Biochemist: This site on serine–tRNA ligase from Methanobacteriaceae mixes greasy helical side chains with charged ones, many of them acidic, beside a short loop. How does a 70-residue minibinder cover the grease without stranding the charges?

The target sequence is: MNLKDYLLLIEEISSIDLEANSIADSRRILAELNERERILNELKKSIKSDIKHVERNFLEKRRKINQDYANGRSPGIVSRVRGKSKVKELKKLEVEHVTTVQSYQEVKYMIDDLLLQVMDAKKPLNNYIKTRLGGF

The starting binder is: MRRLRVDPERLIAILESMRDAGAFRDDDGEPNPEKFERFADRILRLLRRVDPDGEMVREFLRLFDERFRR

In silico complex, binder last:
Amino acid sequence: MNLKDYLLLIEEISSIDLEANSIADSRRILAELNERERILNELKKSIKSDIKHVERNFLEKRRKINQDYANGRSPGIVSRVRGKSKVKELKKLEVEHVTTVQSYQEVKYMIDDLLLQVMDAKKPLNNYIKTRLGGF
Amino acid sequence: MRRLRVDPERLIAILESMRDAGAFRDDDGEPNPEKFERFADRILRLLRRVDPDGEMVREFLRLFDERFRR
Repeated sequence: MNLKDYLLLIEEISSIDLEANSIADSRRILAELNERERILNELKKSIKSDIKHVERNFLEKRRKINQDYANGRSPGIVSRVRGKSKVKELKKLEVEHVTTVQSYQEVKYMIDDLLLQVMDAKKPLNNYIKTRLGGF
Repeated sequence: MRRLRVDPERLIAILESMRDAGAFRDDDGEPNPEKFERFADRILRLLRRVDPDGEMVREFLRLFDERFRR
């Protein structure tokens, strides 16, 4: 799943009115929150898997850069120039690596925060139902 | 009114990281400002749906101008 897909799903999940004026409202909203919790838990698994996939891809790209420069053996001056090109390519890759992982990590933080908000939103709804029905 | 909240600072960080990682390029591989702006507009619409006071939208737009200059 790409970052655009995550953000669109987060928009849909965030679009809920939590105002409850009756036991019936509270039960309906709880059902909607339970479904959102289920989806957020699936997204939490999905984003962790996508981060791992991103990490593996960058490790493989690094291995290919190292391998390509090792296979092009040249002594003396050419070896120094080729080594500087390798450093430049590795630095470019590392920037791409860090920025890509950071974007997925920010999405992961949003998913985790929404999950906490969903779980917290259930508490007053459950308490309202218990109070109106005389339970503890 | 009780609503789920989305952090504007985090949305801006995601937009910046996606752009820096090359997410908004055309078929030729060149940066495409229209793709970036269209996606930022989708994010802004997300904020408006969950921002009855307009506070998150104003903060998003302030951060957007500061980070991207438009």

Structural biologist: We can examine that one variant at a time, comparing each with the baseline, the best design so far. Every structure and binding outcome here is computed, and none comes from measurement. Substitutions are always in the binder, and the residues they touch belong to the target.

Biochemist: Take R to T at position 3 with R to F at position 10.

Structural biologist: R3, in the opening loop, grazes I16, L18 and Q117. R10, in helix 1, lies against Y109 and M110 and forms a salt bridge with E106. Predicted affinity is far lower, and no reliable pose emerges. Phenylalanine cannot pair with a carboxylate, a plausible cost, though position 3 may contribute.

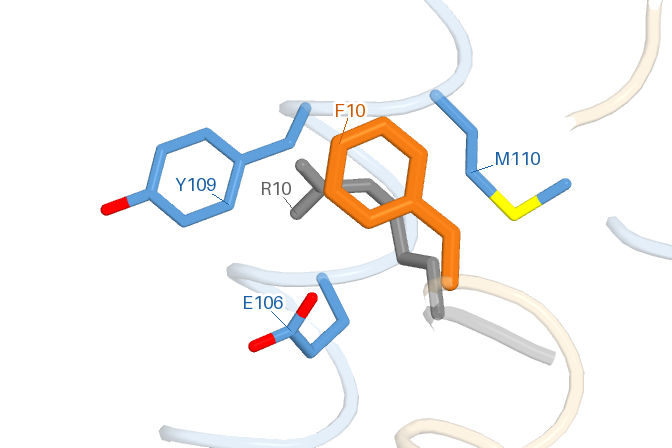
R to F at position 10 near target E106, Y109 and M110, with the old side chain gray, the new one orange and target residues blue. Only one of the repeated predictions is pictured each time, with dashes for its possible hydrogen bonds; only those that persist from model to model count as bonds in the text.

Biochemist: What about F to M at position 39 and L to N at position 46?

Structural biologist: Both sit in helix 2, F39 against K4 and L7, and L46 against E11. The pair is predicted to weaken binding. Its placement is uncertain, but trading a ring and a leucine for a flexible chain and an amide may cost nonpolar packing.

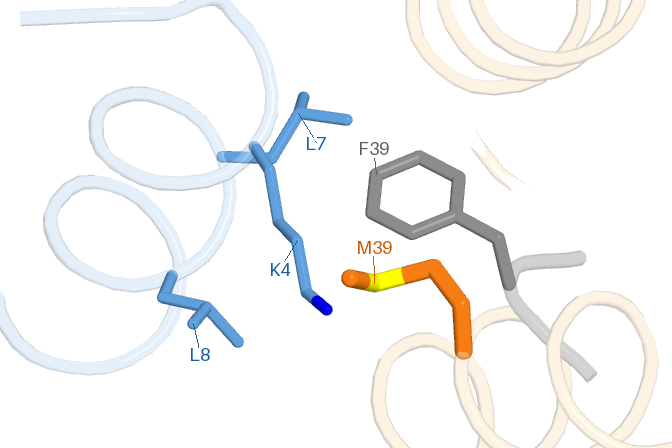
F to M at position 39, with target K4, L7 and L8.

Biochemist: And R to I at position 2, with A to I at position 23?

Structural biologist: R2 rests on L18 and hydrogen-bonds to it, backbone to backbone, while loop residue A23 brushes K4. The modelled interface deteriorates. I2 touches L18, A121 and L125, and I23 meets K4, but the backbone bond is gone, perhaps outweighing the added packing.

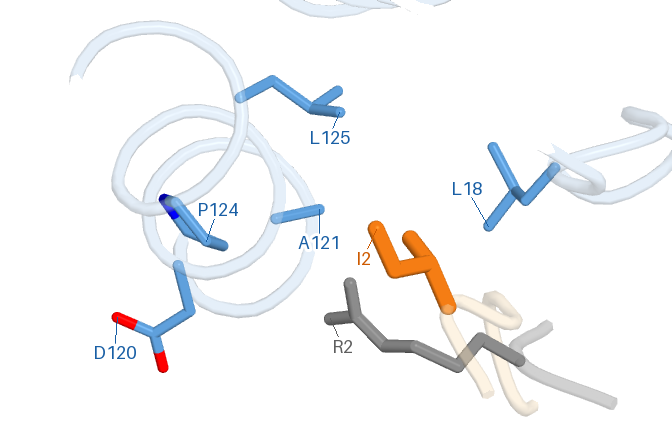
R to I at position 2, with target L18, A121 and L125.

Biochemist: Suppose we combine L to A at position 4 and I to M at position 14.

Structural biologist: The binder's L4 nestles among S14, I16, Q117 and V118, and its I14 contacts L7, E106, V107 and M110. This variant scores below the baseline, with no dependable pose. Alanine probably underfills the first patch, and methionine may fit the second poorly.

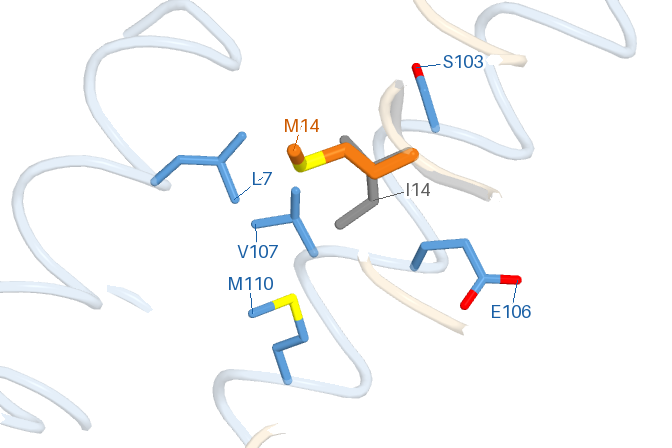
I to M at position 14, overlaid on the earlier design's pose, with target L7, E106, V107 and M110.

Biochemist: How about M to S at position 1, I to K at position 14 and R to L at position 42?

Structural biologist: M1 skims D17 and E19, I14 occupies that largely nonpolar patch, and R42 leans on L8. Together they are predicted to impair binding severely. The binder has no settled placement. Burying lysine's charge is one suspect among the three changes.

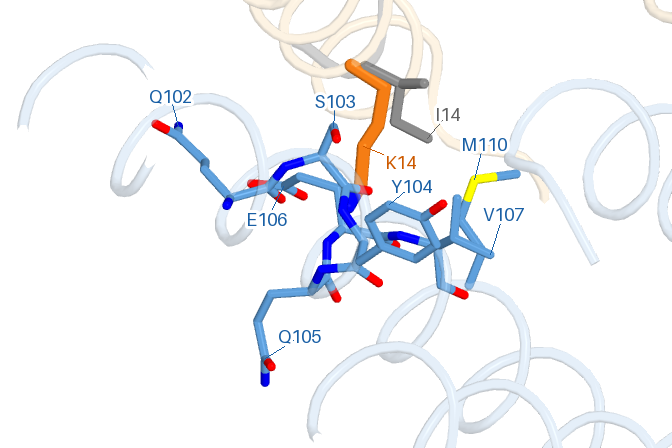
I to K at position 14, overlaid on the earlier design's pose, with target S103, E106, V107 and M110.

Biochemist: Next is R to N at position 10 with D to S at position 20.

Structural biologist: R10 holds the E106 salt bridge, and D20, further along helix 1, hardly reaches T99. Predicted affinity is lower. S20 settles against T99, but N10 keeps only M110, and the binder's I14 loses V107. Asparagine is short and neutral, so the missing charge pair is a likely cause.

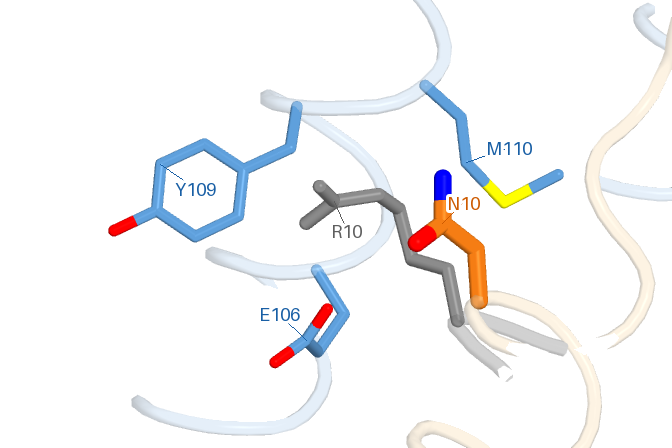
R to N at position 10, with target E106, Y109 and M110.

Biochemist: What happens with M to R at position 1 and D to A at position 20?

Structural biologist: Both old residues make only glancing contacts, M1 with D17 and E19, and D20 with T99. Predicted binding is essentially unchanged. R1 grazes L18, A20 rests on T99, and the binder's L46 picks up L8. These edge positions seem tolerant, and the baseline stays.

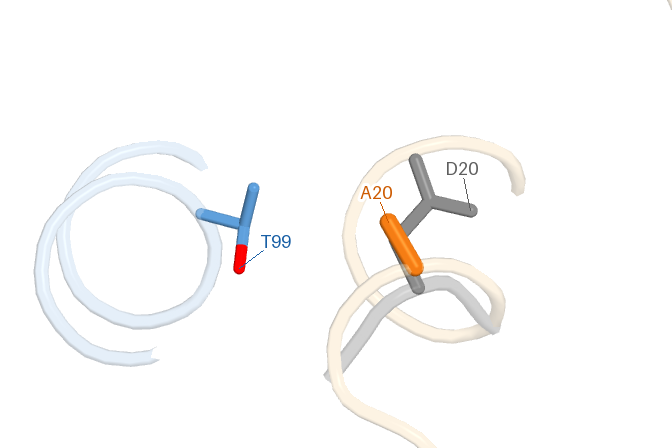
D to A at position 20, with target T99.

Biochemist: Consider I to V at position 14 and L to M at position 46.

Structural biologist: I14 touches L7, E106, V107 and M110, and L46 lies along E11. The pair is predicted to improve binding and becomes the baseline. V14 keeps all but M110, and M46 stays on E11. A smaller branched residue and a more pliable one might ease the fit, though the contacts show no obvious gain.

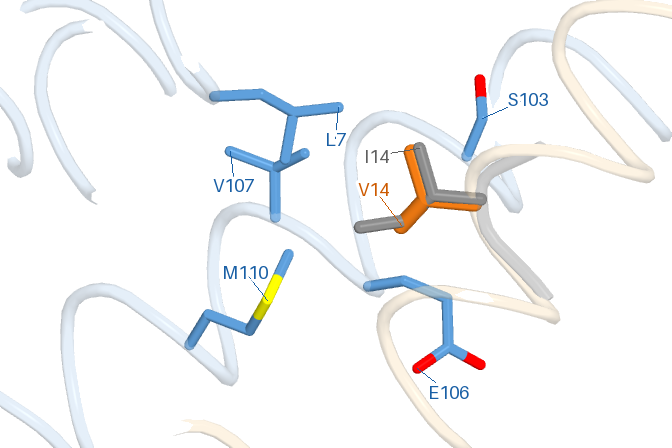
I to V at position 14, with target L7, E106, V107 and M110.

Biochemist: Now A to S at position 23, F to L at position 24 and V to A at position 57?

Structural biologist: In the loop, A23 brushes K4 and F24 presses on it. V57, in helix 3, has no lasting target contact. The modelled interface improves greatly, so all three carry forward. None of the new residues touches the target consistently. Elsewhere, binder M46 gains I10, and R49 lies against E11 and forms a salt bridge with E12, while V14 loses L7 and V107, and R42 loses L8. The binder may be reseating itself, but no single substitution can take the credit.

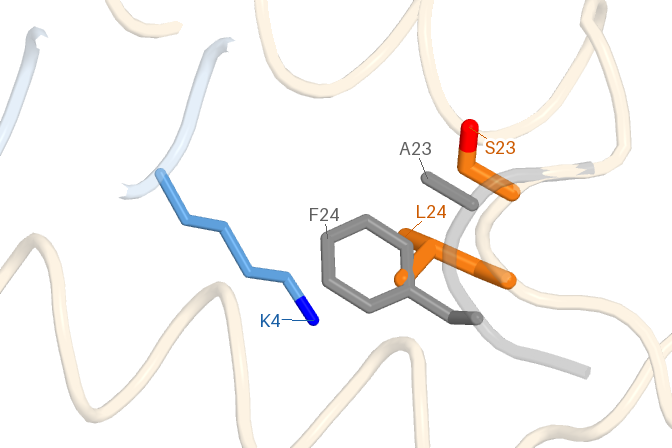
F to L at position 24 and A to S at position 23, with target K4.

Biochemist: Then M to A at position 18 with R to N at position 25?

Structural biologist: M18, in helix 1, contacts L3 and K4, while loop residue R25 makes no persistent contact. Predicted affinity is higher, making this the baseline. A18 only skims L3 and S103, N25 stays clear, and the backbone of binder A21 gains a hydrogen bond to T99. Less bulk may let the helix settle closer.

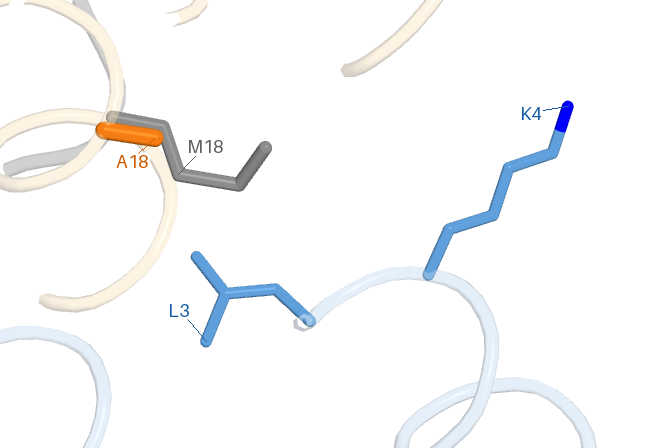
M to A at position 18, with target L3 and K4.

Biochemist: Take L to K at position 4, R to F at position 5 and L to K at position 11.

Structural biologist: L4 now sits among S14, I16, L18, L114, Q117 and V118. The backbone of R5 bonds to Q117, and L11 covers M110. The variant scores far below the baseline and finds no convincing pose. Putting lysines against nonpolar surfaces probably costs too much desolvation.

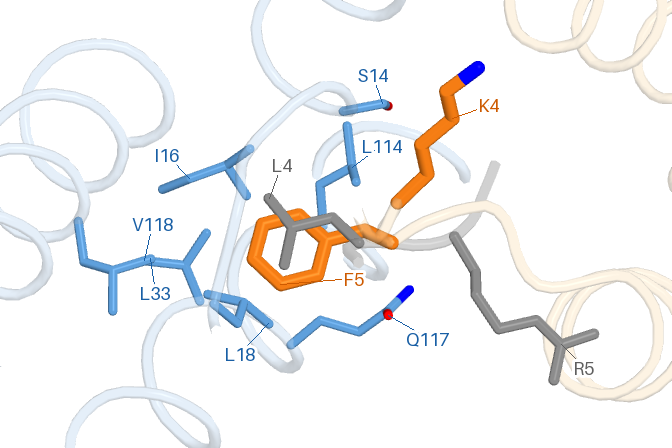
R to F at position 5 and L to K at position 4, with target I16, L18, L114, Q117 and V118.

Biochemist: What of V to R at position 14 and R to M at position 42?

Structural biologist: V14 rests on E106, and R42 touches K4, bringing like charges close. These substitutions are predicted to weaken binding sharply, and no trustworthy pose results. Arginine might seem suited to E106, yet every variant with a long chain at 14 fares badly. That suggests limited room, although each has other changes.

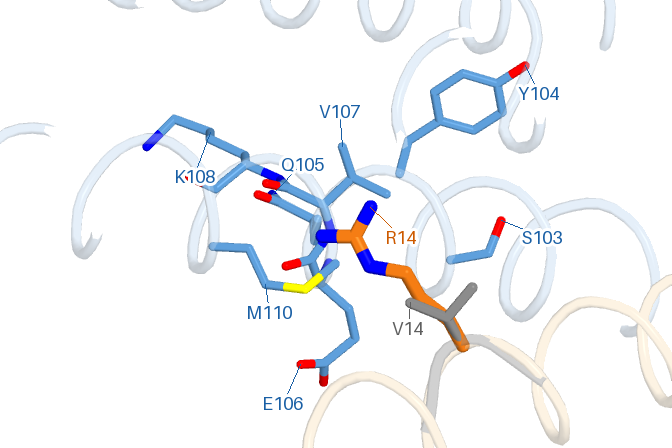
V to R at position 14, overlaid on the earlier design's pose, with target S103, E106, V107 and M110.

Biochemist: And R to V at position 5, with R to S at position 49?

Structural biologist: R5 bonds to Q117 through its backbone. R49, in helix 2, forms salt bridges with E11 and E12 and a hydrogen bond with S15. The modelled interface deteriorates. V5 preserves the backbone bond, whereas S49 manages only a hydrogen bond to E11, so the lost charge pairing is the likelier explanation.

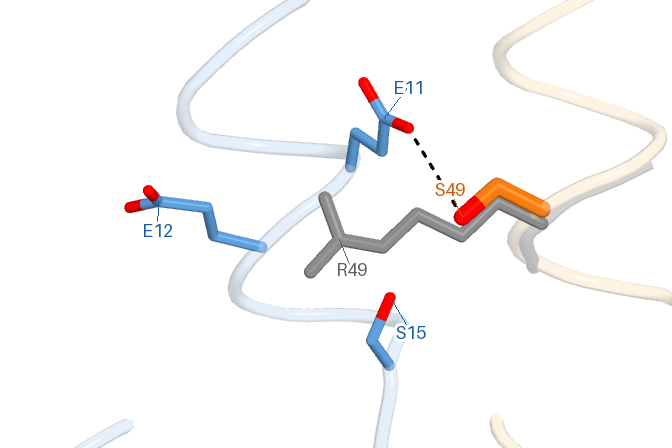
R to S at position 49, with target E11, E12 and S15.

Biochemist: Suppose we make A to L at position 18 and A to L at position 21.

Structural biologist: A18 lightly touches L3 and S103, and A21 lies against T99 and T100, its backbone bonded to T99. Predicted affinity is much lower. L18 of the binder reaches L3 and K4, and L21 touches E96, T99 and T100, but the backbone bond disappears, as does binder V14's contact with E106. The extra bulk probably props helix 1 away.

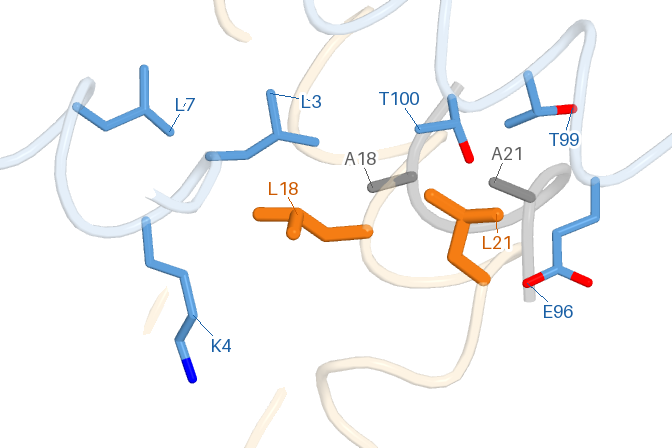
A to L at positions 21 and 18, with target L3, K4, E96, T99 and T100.

Biochemist: How about R to L at position 2, L to A at position 11 and R to F at position 49?

Structural biologist: R2 has its backbone bond to L18, L11 covers M110, and R49 engages E11, E12 and S15. The combination is predicted to impair binding heavily. L2 keeps the backbone bond, but A11 scarcely reaches M110, and F49 lies on E11 and S15 without salt bridges. Binder A21 also loses its bond to T99. Lost packing and charge pairing probably both matter.

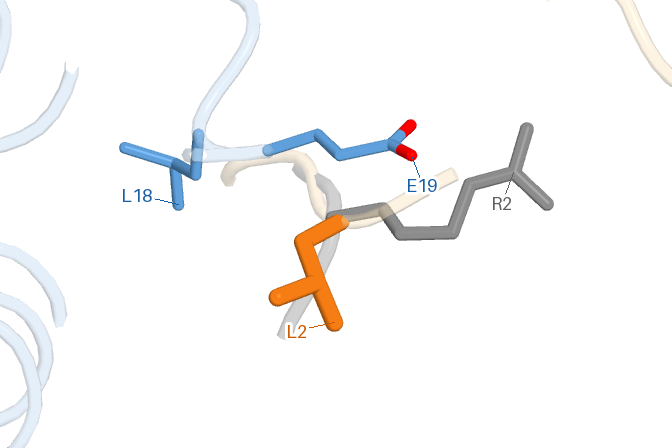
R to L at position 2, with target L18 and E19.

Biochemist: What about R to K at position 2 and R to N at position 42?

Structural biologist: R2 pairs with the L18 backbone, and R42 sits against the positive K4. This variant scores about level with the baseline, which stays. K2 retains the bond, and N42 has no sustained contact. Relief from repulsion may offset the lost packing, or neither may matter much.

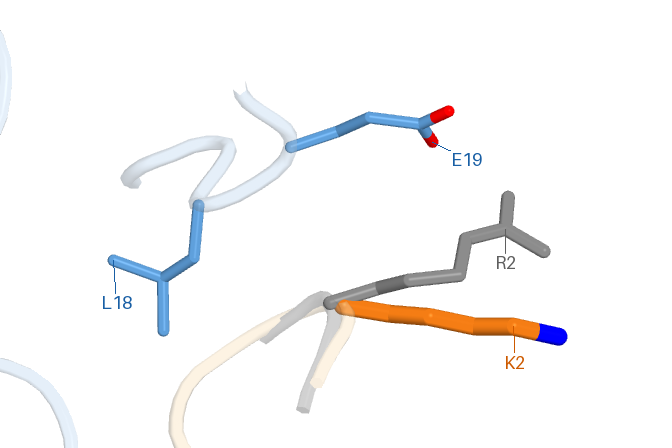
R to K at position 2, with target L18 and E19.

Biochemist: Consider S to Y at position 17 with V to R at position 50.

Structural biologist: S17, in helix 1, lies against S103, and V50, in helix 2, against S14. The modelled interface deteriorates markedly. Y17 spreads over Q102, S103 and E106, and R50 touches S14 and S15, bonding to the S14 backbone. However, binder L4 loses L18, M46 loses I10, and R49 loses its E12 salt bridge. The larger residues appear to displace more useful contacts.

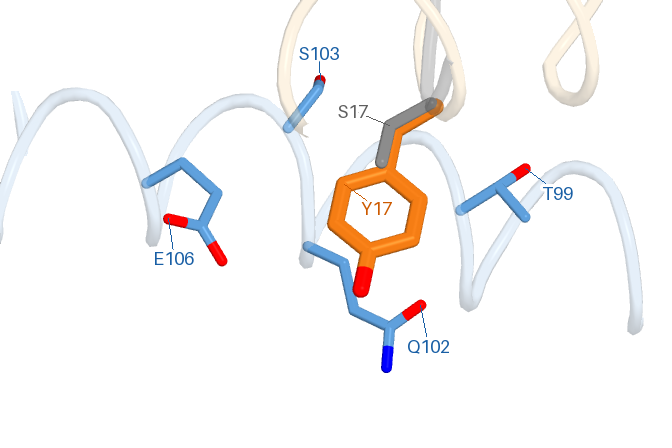
S to Y at position 17, with target Q102, S103 and E106.

Biochemist: And D to S at position 20 with V to D at position 50?

Structural biologist: D20 now rests on T99, and V50 on S14. Predicted affinity is far lower. S20 keeps T99, but D50 barely reaches S14 and S15, and binder L4 loses L18. Aspartate gives up nonpolar packing and brings negative charge toward the target's E11, a plausible penalty, though serine's share is unresolved.

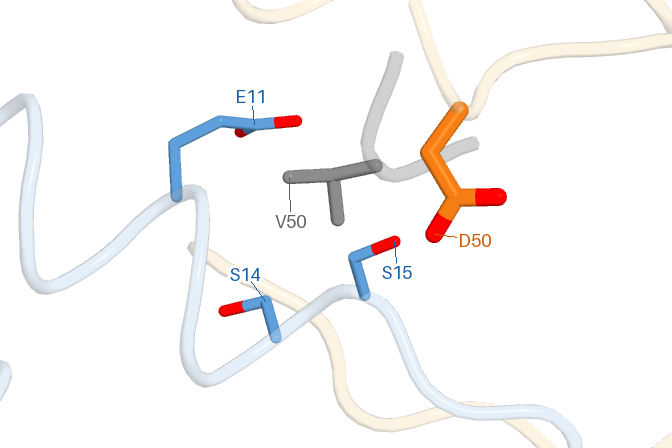
V to D at position 50, with target E11, S14 and S15.

Biochemist: Which design comes out best overall?

Structural biologist: The one carrying V14, A18, S23, L24, N25, M46 and A57. It scores far above the start, with a confidently predicted interface.

Its sequence is: MRRLRVDPERLIAVLESARDAGSLNDDDGEPNPEKFERFADRILRMLRRVDPDGEMAREFLRLFDERFRR

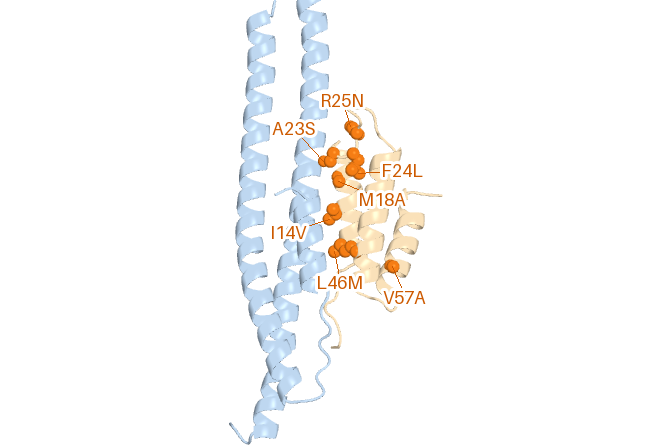
The final complex, with the target pale blue, the binder pale orange and side chains that differ from the start as orange spheres.

Biochemist: So what does this target want from a binder?

Structural biologist: The predictions favor nonpolar packing flanked by well-placed positive charges, although grouped substitutions make each assignment an inference. They favor leucine at binder position 4 for the patch around target I16, L114 and V118, leucine at 11 over M110, and backbone hydrogen bonds from positions 2, 5 and 21 to L18, Q117 and T99. Arginine suits position 10, facing E106, and position 49, facing E11 and E12. Helix 2 does well with nonpolar F39, M46 and V50 against the target's first helix, while helix 1 prefers compact V14, S17, A18 and A21.

The changes to avoid are charges at 4, 11, 14 or 50, shrinking the leucines at 4 and 11, removing the arginines at 10 and 49, and adding bulk along that close face of helix 1, even when it makes new contacts.